Substitutions in a minibinder against a Stenotrophomonas DUF4265 domain-containing protein

The target was a DUF4265 domain-containing protein from Stenotrophomonas.

Target sequence: MNKAEYVKVAFKLPRGDDGYPPVDWENLWAIPLSDGSYLVDSVPFYVKLISSGDVVAASHVDGQLTFQNFLAAGGHSTVRVIVYEVDRVAELRSKLSGLGCATELSNVPSFFSVDVPPDVNLSAVVNFLERFAGQGVLDYEEASIQHDNGDVLAVDVE

Starting binder sequence: RRRLRREEARRYFDALRRLKIRIFERVTGIEVDEDFFFDEDDEGLSGEELFERLRRRREDLFGSPEQRRLRRAFSFALLMARVIVDEELAR

Structure prediction before any mutation:
């Protein structure tokens, strides 16, 4: 894919006085569409309820292309993973890639985001994460779940 | 291994407590009390001892199958808060 068309869309984060999220803005890469909307092509670390593959509205505010409104779901789910020991991060990312996920490293070495495309079995990804969480290797949170409920239970199947 | 001074240690744990609560609330949308992660027995524990105590507390609070997201949010908040605070102290 030619990256010459990529732009950054800035998302305002609800950062309170307690330091989380640890930044005031998160920029996501997006592809401008012909109708003037934007196709998100980053895996968010802090933005809630937005996944790679979603379509959003954005406009320039003070010289910055800024998120305005969610337009359409792309069917991707987003999970955020924090790893107890940083030297396990590469292994875990490799295993998630083997399941068909994309991952992005944050500037916090033990923290990465996971994109689960619509054609990837979310139950398999959740079972993988639960296994390693049960071993005390990682913990995770579900930031945006867009997969249909046919492959993922609303509760743990342990 | 370096020891924290008494005042430095108190500031570190106060920062962790506040940040754990904020992360849990932001992830889940559920407001919790200042004492949600606090236990009087936690003072003086080693990092390993505290970790195991918090894991048991998590299971006591959110042990049912339908509470998976809350269990993960609890532990996510603990670890993410530590990483953020440790990064701030390293500056």
């Amino acid at each position: 894919m030619n990256k010459a068309e990529y732009v950054k869309v800035a998302f305002k984060l609800p950062r309170g006085d307690d330091g989380y999220p640890p930044v005031d803005w998160e920029n996501l890469w997006a592809i401008p569409l012909s109708d003037g909307s934007y196709l998100v092509d980053s895996v968010p670390f802090y933005v809630k309820l937005i996944s790679s593959g979603d379509v959003v509205a954005a406009s320039h505010v003070d010289g910055q292309l800024t998120f305005q409104n969610f337009l359409a779901a792309g069917g991707h789910s987003t999970v955020r993973v924090i790893v107890y020991e940083v030297d396990r991060v590469a292994e875990l990312r490799s295993k998630l890639s083997g399941l068909g996920c994309a991952t992005e490293l944050s500037n916090v070495p033990s923290f990465f985001s996971v994109d689960v495309p619509p054609d990837v079995n979310l139950s398999a990804v959740v079972n993988f994460l639960e296994r390693f969480a049960g071993q005390g290797v990682l913990d995770y949170e579900e930031a945006s779940i867009q997969h249909d409920n046919g492959d993922v239970l609303a509760v743990d199947v342990e | 291994r370096r020891r924290l001074r008494r005042e430095e240690a108190r500031r570190y744990f106060d920062a962790l407590r506040r940040l754990k609560i904020r992360i849990f609330e932001r992830v889940t949308g559920i407001e919790v009390d200042e004492d949600f992660f606090f236990d009087e027995d936690d003072e003086g524990l080693s990092g390993e001892e505290l970790f195991e105590r918090l894991r048991r507390r998590r299971e006591d609070l959110f042990g049912s199958p339908e509470q998976r997201r809350l269990r993960r949010a609890f532990s996510f908040a603990l670890l993410m808060a530590r990483v953020i605070v440790d990064e701030e102290l390293a500056r």

All structures and effects on binding described here were computed, not measured.

(1) The I23M/E66R/F76K mutant seemed, in the prediction, to bind the target far less strongly than its parent, the starting design, which was retained. In the parent, binder Phe76 lay against target Ile82, Phe111, Tyr140 and Glu141, while binder Ile23 and Glu66 touched target Tyr20 and Val155, respectively. The mutant could not be placed reliably on the target. A charged lysine in the largely hydrophobic site of Phe76 was a plausible cause, although its effect was not isolated.

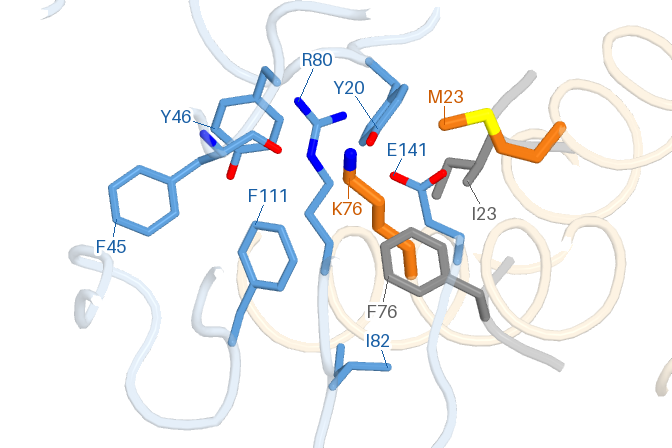
F76K and I23M overlaid on the parent's pose, with old side chains in gray, new ones in orange and target residues, including Tyr20, Ile82 and Phe111, in blue. Throughout, dashed lines are the polar contacts of just the one model drawn; the discussion ignores those that don't recur across predictions.

(2) As far as predicted binding went, R69F with F76Y was highly detrimental, and the pair was dropped. Binder Arg69 had formed a salt bridge with target Glu142, which phenylalanine cannot do, and tyrosine added a hydroxyl to the ring that had rested on target Ile82 and Phe111. Either change might have been costly, but the mutant gave no dependable complex to inspect.

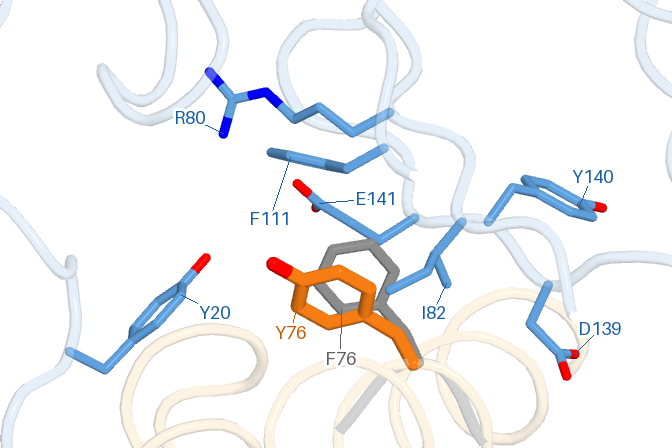
F76Y overlaid on the parent's pose, among target Ile82, Phe111, Tyr140 and Glu141.

(3) With L19Y and F76L, the binder was predicted to grip the target far worse, and the parent stood. Binder Leu19 had contacted target Gly19 and Tyr20; where the new side chains lay was uncertain. Leucine kept binder position 76 hydrophobic but lacked the broad face of a ring, which may have mattered, as may the extra bulk at position 19.

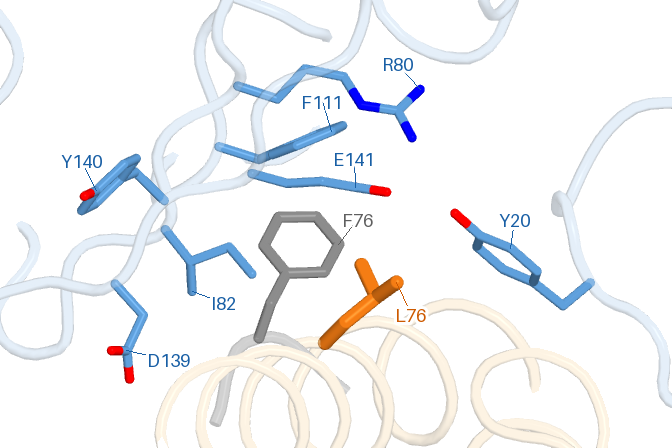
F76L with target Ile82, Phe111, Asp139 and Tyr140.

(4) The I23L/E87Y mutant appeared, as modelled, to bind much less strongly than the parent and was discarded. Binder Ile23 in helix 1 had leaned on target Tyr20, whereas binder Glu87 in helix 4 had no persistent target contact. No trustworthy binding mode emerged. Side-chain shape at position 23 may have been important, but the contacts did not explain so large a loss.

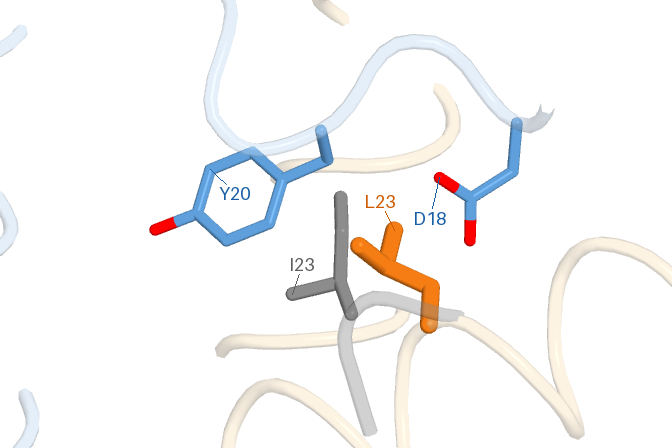
I23L beside target Asp18 and Tyr20.

(5) For computed binding, R26Y with I84M was highly beneficial, and this mutant became the parent. Binder Arg26 had touched target Pro14 and Tyr20 and hydrogen-bonded to the Pro14 backbone. Tyr26 lay against target Pro14, Tyr20, Pro21 and Lys48 and bonded instead to the backbone of target Tyr46, while its own backbone kept a bond to Lys48. Binder Met84 met target Tyr20 as isoleucine had, and binder Arg22 gained a contact with that ring as Leu19 lost one. An aromatic ring probably suited these proline-containing loops, although neither substitution was tested alone.

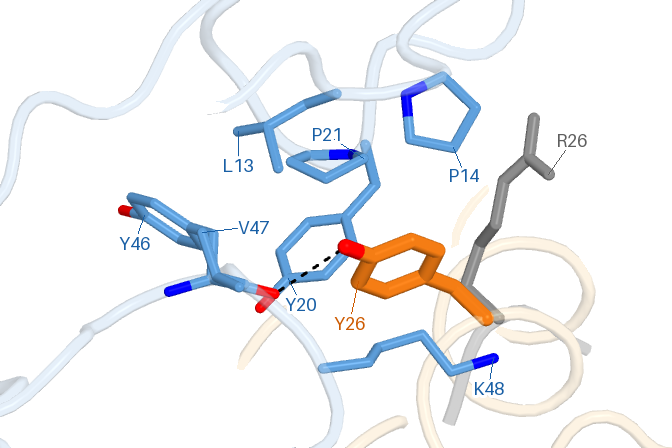
R26Y among target Pro14, Tyr20, Pro21, Tyr46 and Lys48.

(6) With R22K, M80K and V83Y, the binder's modelled grip on the target was worse, and none was kept. Binder Lys22 still touched target Asp18 but lacked the arginine's hydrogen bonds to the backbone of target Pro14 and Tyr20. Binder Lys80 hydrogen-bonded to target Tyr20 and stayed against Phe111, but gave up the methionine's contact with Ile82. Binder Tyr83 retained target Ile82, reached Ser110 and bonded to the backbone of target Val83 and Tyr84. These additions apparently did not offset the losses.

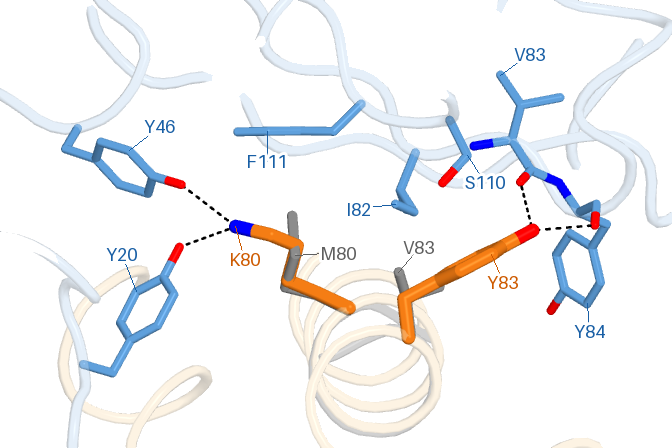
M80K and V83Y with target Tyr20, Ile82, Tyr84, Ser110 and Phe111.

(7) The R68Y/R69F/F76Y mutant seemed by computation to bind less strongly than the parent, which was retained. Binder Arg68 had touched target Val126 and Glu130, hydrogen-bonded to Tyr140 and formed a salt bridge with Glu142; Tyr68 instead hydrogen-bonded to Glu142 and touched target Val155. Binder residue 69 only grazed Glu142 before and after, and binder Tyr76 lost the contact with target Phe111. Removing positive charge beside an acidic patch and disturbing the ring's fit were both plausible costs.

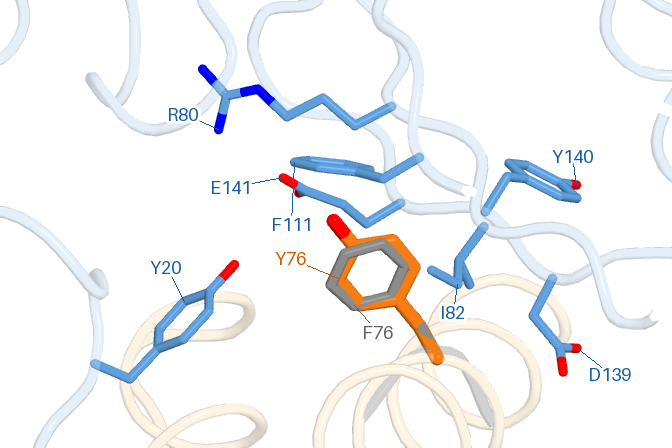
F76Y with target Arg80, Ile82, Phe111 and Tyr140.

(8) In terms of predicted binding, R11E with F74Y was beneficial, and both substitutions were carried forward. Neither binder position 11 in helix 1 nor position 74 in helix 4 made a lasting target contact, before or after. The contacts therefore did not explain the gain, though an effect on the binder's own fold was possible.

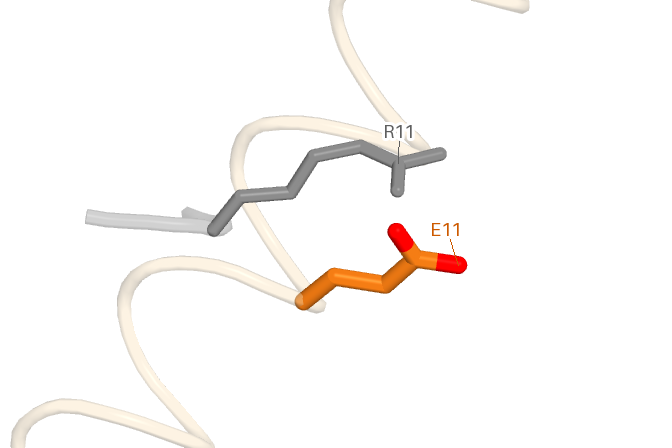
R11E, with no target residue close enough to be drawn.

(9) With V27T and E66Y, the binder was expected to hold the target less well, and the parent was unchanged. Binder Thr27 touched target Glu141 as valine had, and binder Tyr66 brushed target Leu153 from a loop position that had lacked a stable contact. Binder Phe51 and Arg55 gained contact with target Tyr84, and binder Phe76 with target Arg80, while binder Arg69 lost target Glu142. Greater polarity at position 27 may have been unfavorable, but the contacts gave no clear cause.

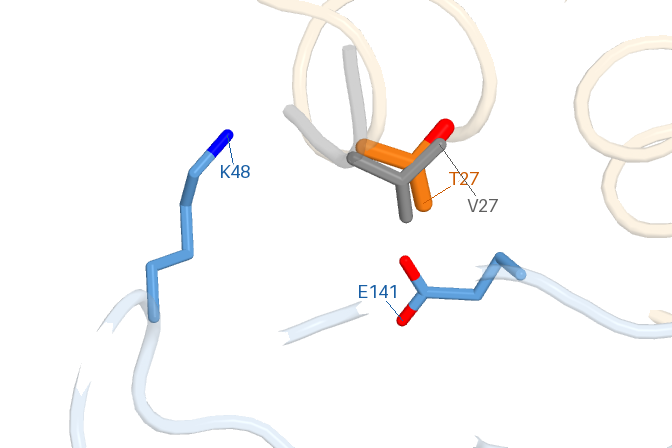
V27T beside target Lys48 and Glu141.

(10) The E34P/G47P/R72S mutant appeared in the prediction to bind more strongly than the parent and replaced it. Binder positions 34, in a loop, and 47, in helix 3, stayed out of regular contact with the target. Binder Ser72 kept only the contact with target Tyr140, giving up the arginine's salt bridges to Glu130 and Asp139 and its contact with Ala133. In helix 3, however, binder Phe51 now met target Tyr84, and binder Arg55 hydrogen-bonded to Tyr84 and the Ala133 backbone. The small serine may have made room for Arg55, or the prolines may have stiffened the binder.

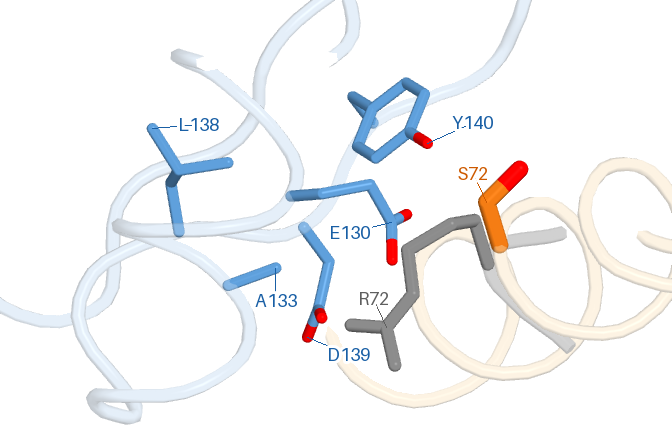
R72S with target Glu130, Ala133, Asp139 and Tyr140.

(11) As far as modelled binding went, the combination of R22Y, I23F and R69Y was strongly detrimental and was not adopted. In the parent, binder Arg22 and Arg69 formed salt bridges with target Asp18 and Glu142, respectively, and both hydrogen-bonded to the target backbone. The mutant's position on the target was unresolved. Tyrosines could not have supplied those charge pairs, and binder Phe23 may have crowded target Tyr20.

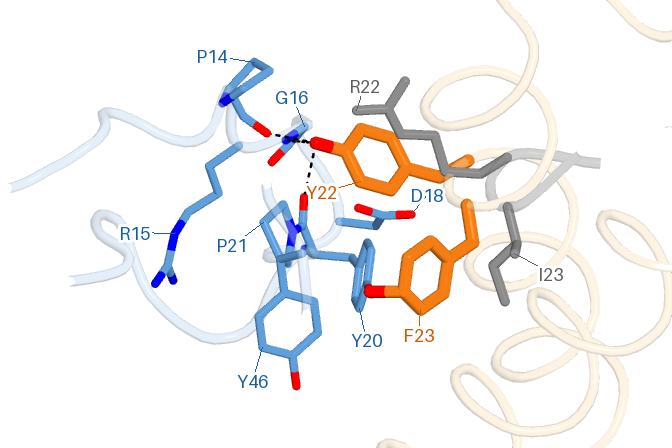
R22Y and I23F near target Pro14, Asp18 and Tyr20.

(12) With R22Q and F76L, the binder was computed to grip the target worse, so the parent stood. Binder Gln22 bonded to the backbone of target Asp18, Gly19 and Tyr20 but lost the Asp18 salt bridge, and binder Leu76 no longer reached target Arg80 or Phe111. Binder Arg18 and Leu19 gained contact with target Asp18, while binder Arg55 traded its bonds to target Tyr84, Ala133 and Asp139 for one to the Gly136 backbone. Lost charge pairing and a less completely filled hydrophobic site could both have contributed.

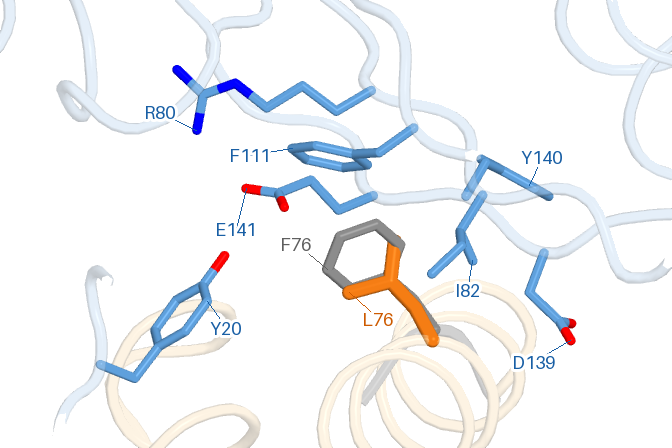
F76L among target Arg80, Ile82, Phe111 and Glu141.

(13) The A9K/D42M mutant seemed, as modelled, to bind about as strongly as the parent, which was kept. Binder positions 9 in helix 1 and 42 in helix 2 had no sustained target contact in either design, consistent with their tolerating changes in size and charge.

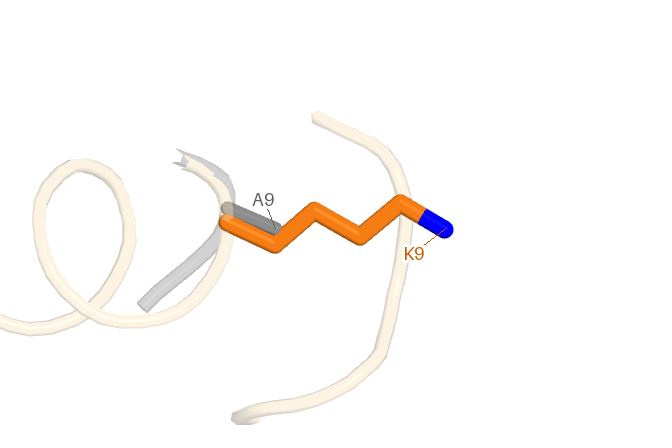
A9K, with no target residue near enough to appear.

(14) For predicted binding, A15K with E48D was neutral, and the pair was not carried forward. Neither binder position engaged the target consistently, before or after. Binder Met84 gained a contact with target Pro22, without evident benefit.

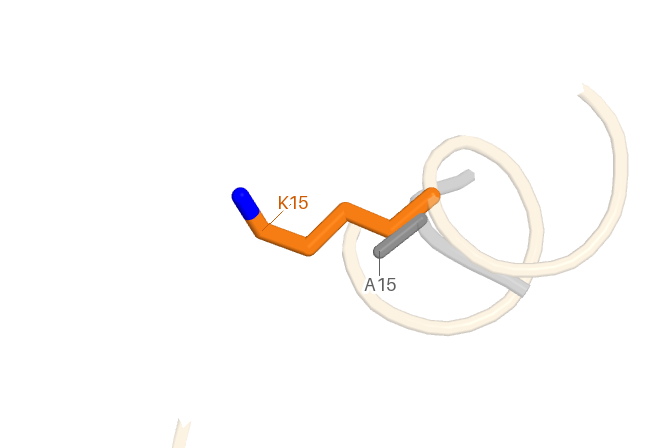
A15K, with no target residue within drawing range.

(15) With Y26H and R82L, the binder's expected grip was weaker, and the parent was retained. Binder His26 reproduced the tyrosine's contacts, including the hydrogen bond to the backbone of target Tyr46, and binder Leu82 lost only the arginine's glancing contact with target Tyr84. The contacts thus explained little, although the smaller, more polar histidine ring may have covered the target loops less effectively.

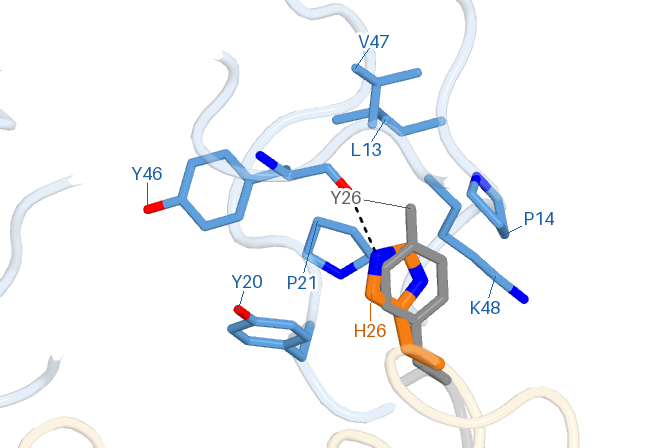
Y26H among target Pro14, Tyr20, Pro21, Tyr46 and Lys48.

(16) The S46D/R55K mutant appeared by computation to bind about as strongly as the parent and did not replace it. Binder Lys55 merely skimmed target Tyr84, losing the arginine's hydrogen bonds and its salt bridge with target Asp139. Binder loop position 46 remained without a stable contact, and binder Arg18 gained a bond to the backbone of target Asp17. The polar contacts of Arg55 therefore seemed dispensable, which cautioned against crediting them with the gain in mutant 10.

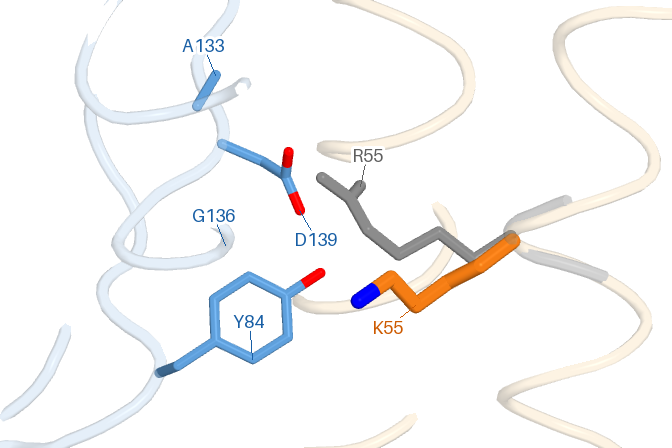
R55K with target Tyr84, Ala133, Gly136 and Asp139.

(17) As far as computed binding went, Y26Q with M80D was severely detrimental, and the parent stood. Binder Tyr26 had nestled among target Pro14, Tyr20, Pro21 and Lys48, and binder Met80 had spanned target Tyr20, Ile82 and Phe111. No reliable complex was obtained for the mutant. Removing the ring and setting a short, charged side chain against a hydrophobic surface were both likely costs, but they were not separated.

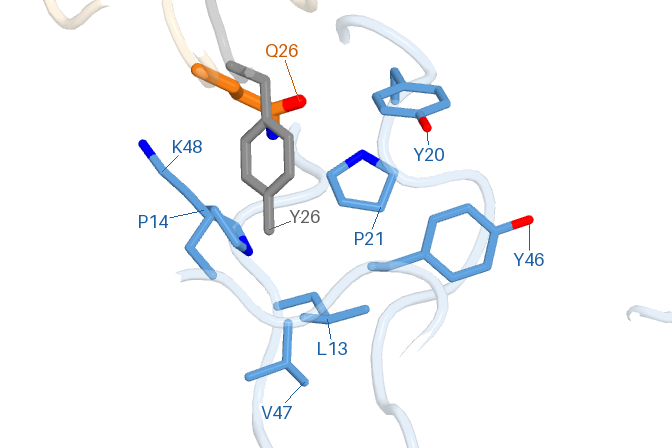
Y26Q overlaid on the parent's pose, with target Pro14, Tyr20, Pro21 and Lys48.

The best design overall was mutant 10, which carried R11E, R26Y, E34P, G47P, R72S, F74Y and I84M. It was predicted to bind far better than the starting design, and its interface was modelled with confidence.

Final binder sequence: RRRLRREEAREYFDALRRLKIRIFEYVTGIEVDPDFFFDEDDEGLSPEELFERLRRRREDLFGSPEQRRLRSAYSFALLMARVMVDEELAR

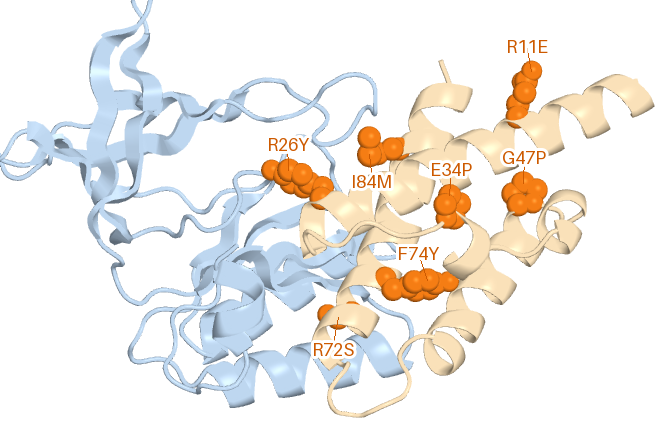
The whole final complex, with the target in pale blue, the binder in pale orange and side chains that differ from the start as orange spheres.

The predictions favored a hydrophobic interface on binder helices 1 and 4, flanked by arginines. In helix 4, binder Phe76 and Met80 covered target Ile82 and Phe111, supported by binder Leu79 and Val83. Binder Tyr26 offered a ring and a hydrogen bond to the loops around target Pro14, Tyr20 and Tyr46, and binder Ile23 and Met84 also met Tyr20. Binder Arg22 paired with target Asp18, and binder Arg68 and Arg69 with target Glu142. A small serine sufficed at binder position 72, and position 55 accepted arginine or lysine.

Because substitutions were always made in groups, preferences at single binder positions remained inferences. Within that limit, the predictions argued against replacing Phe76 or Ile23, even conservatively, placing a charge at position 80, exchanging Tyr26 for a smaller polar residue, or removing the arginines at positions 22, 68 and 69.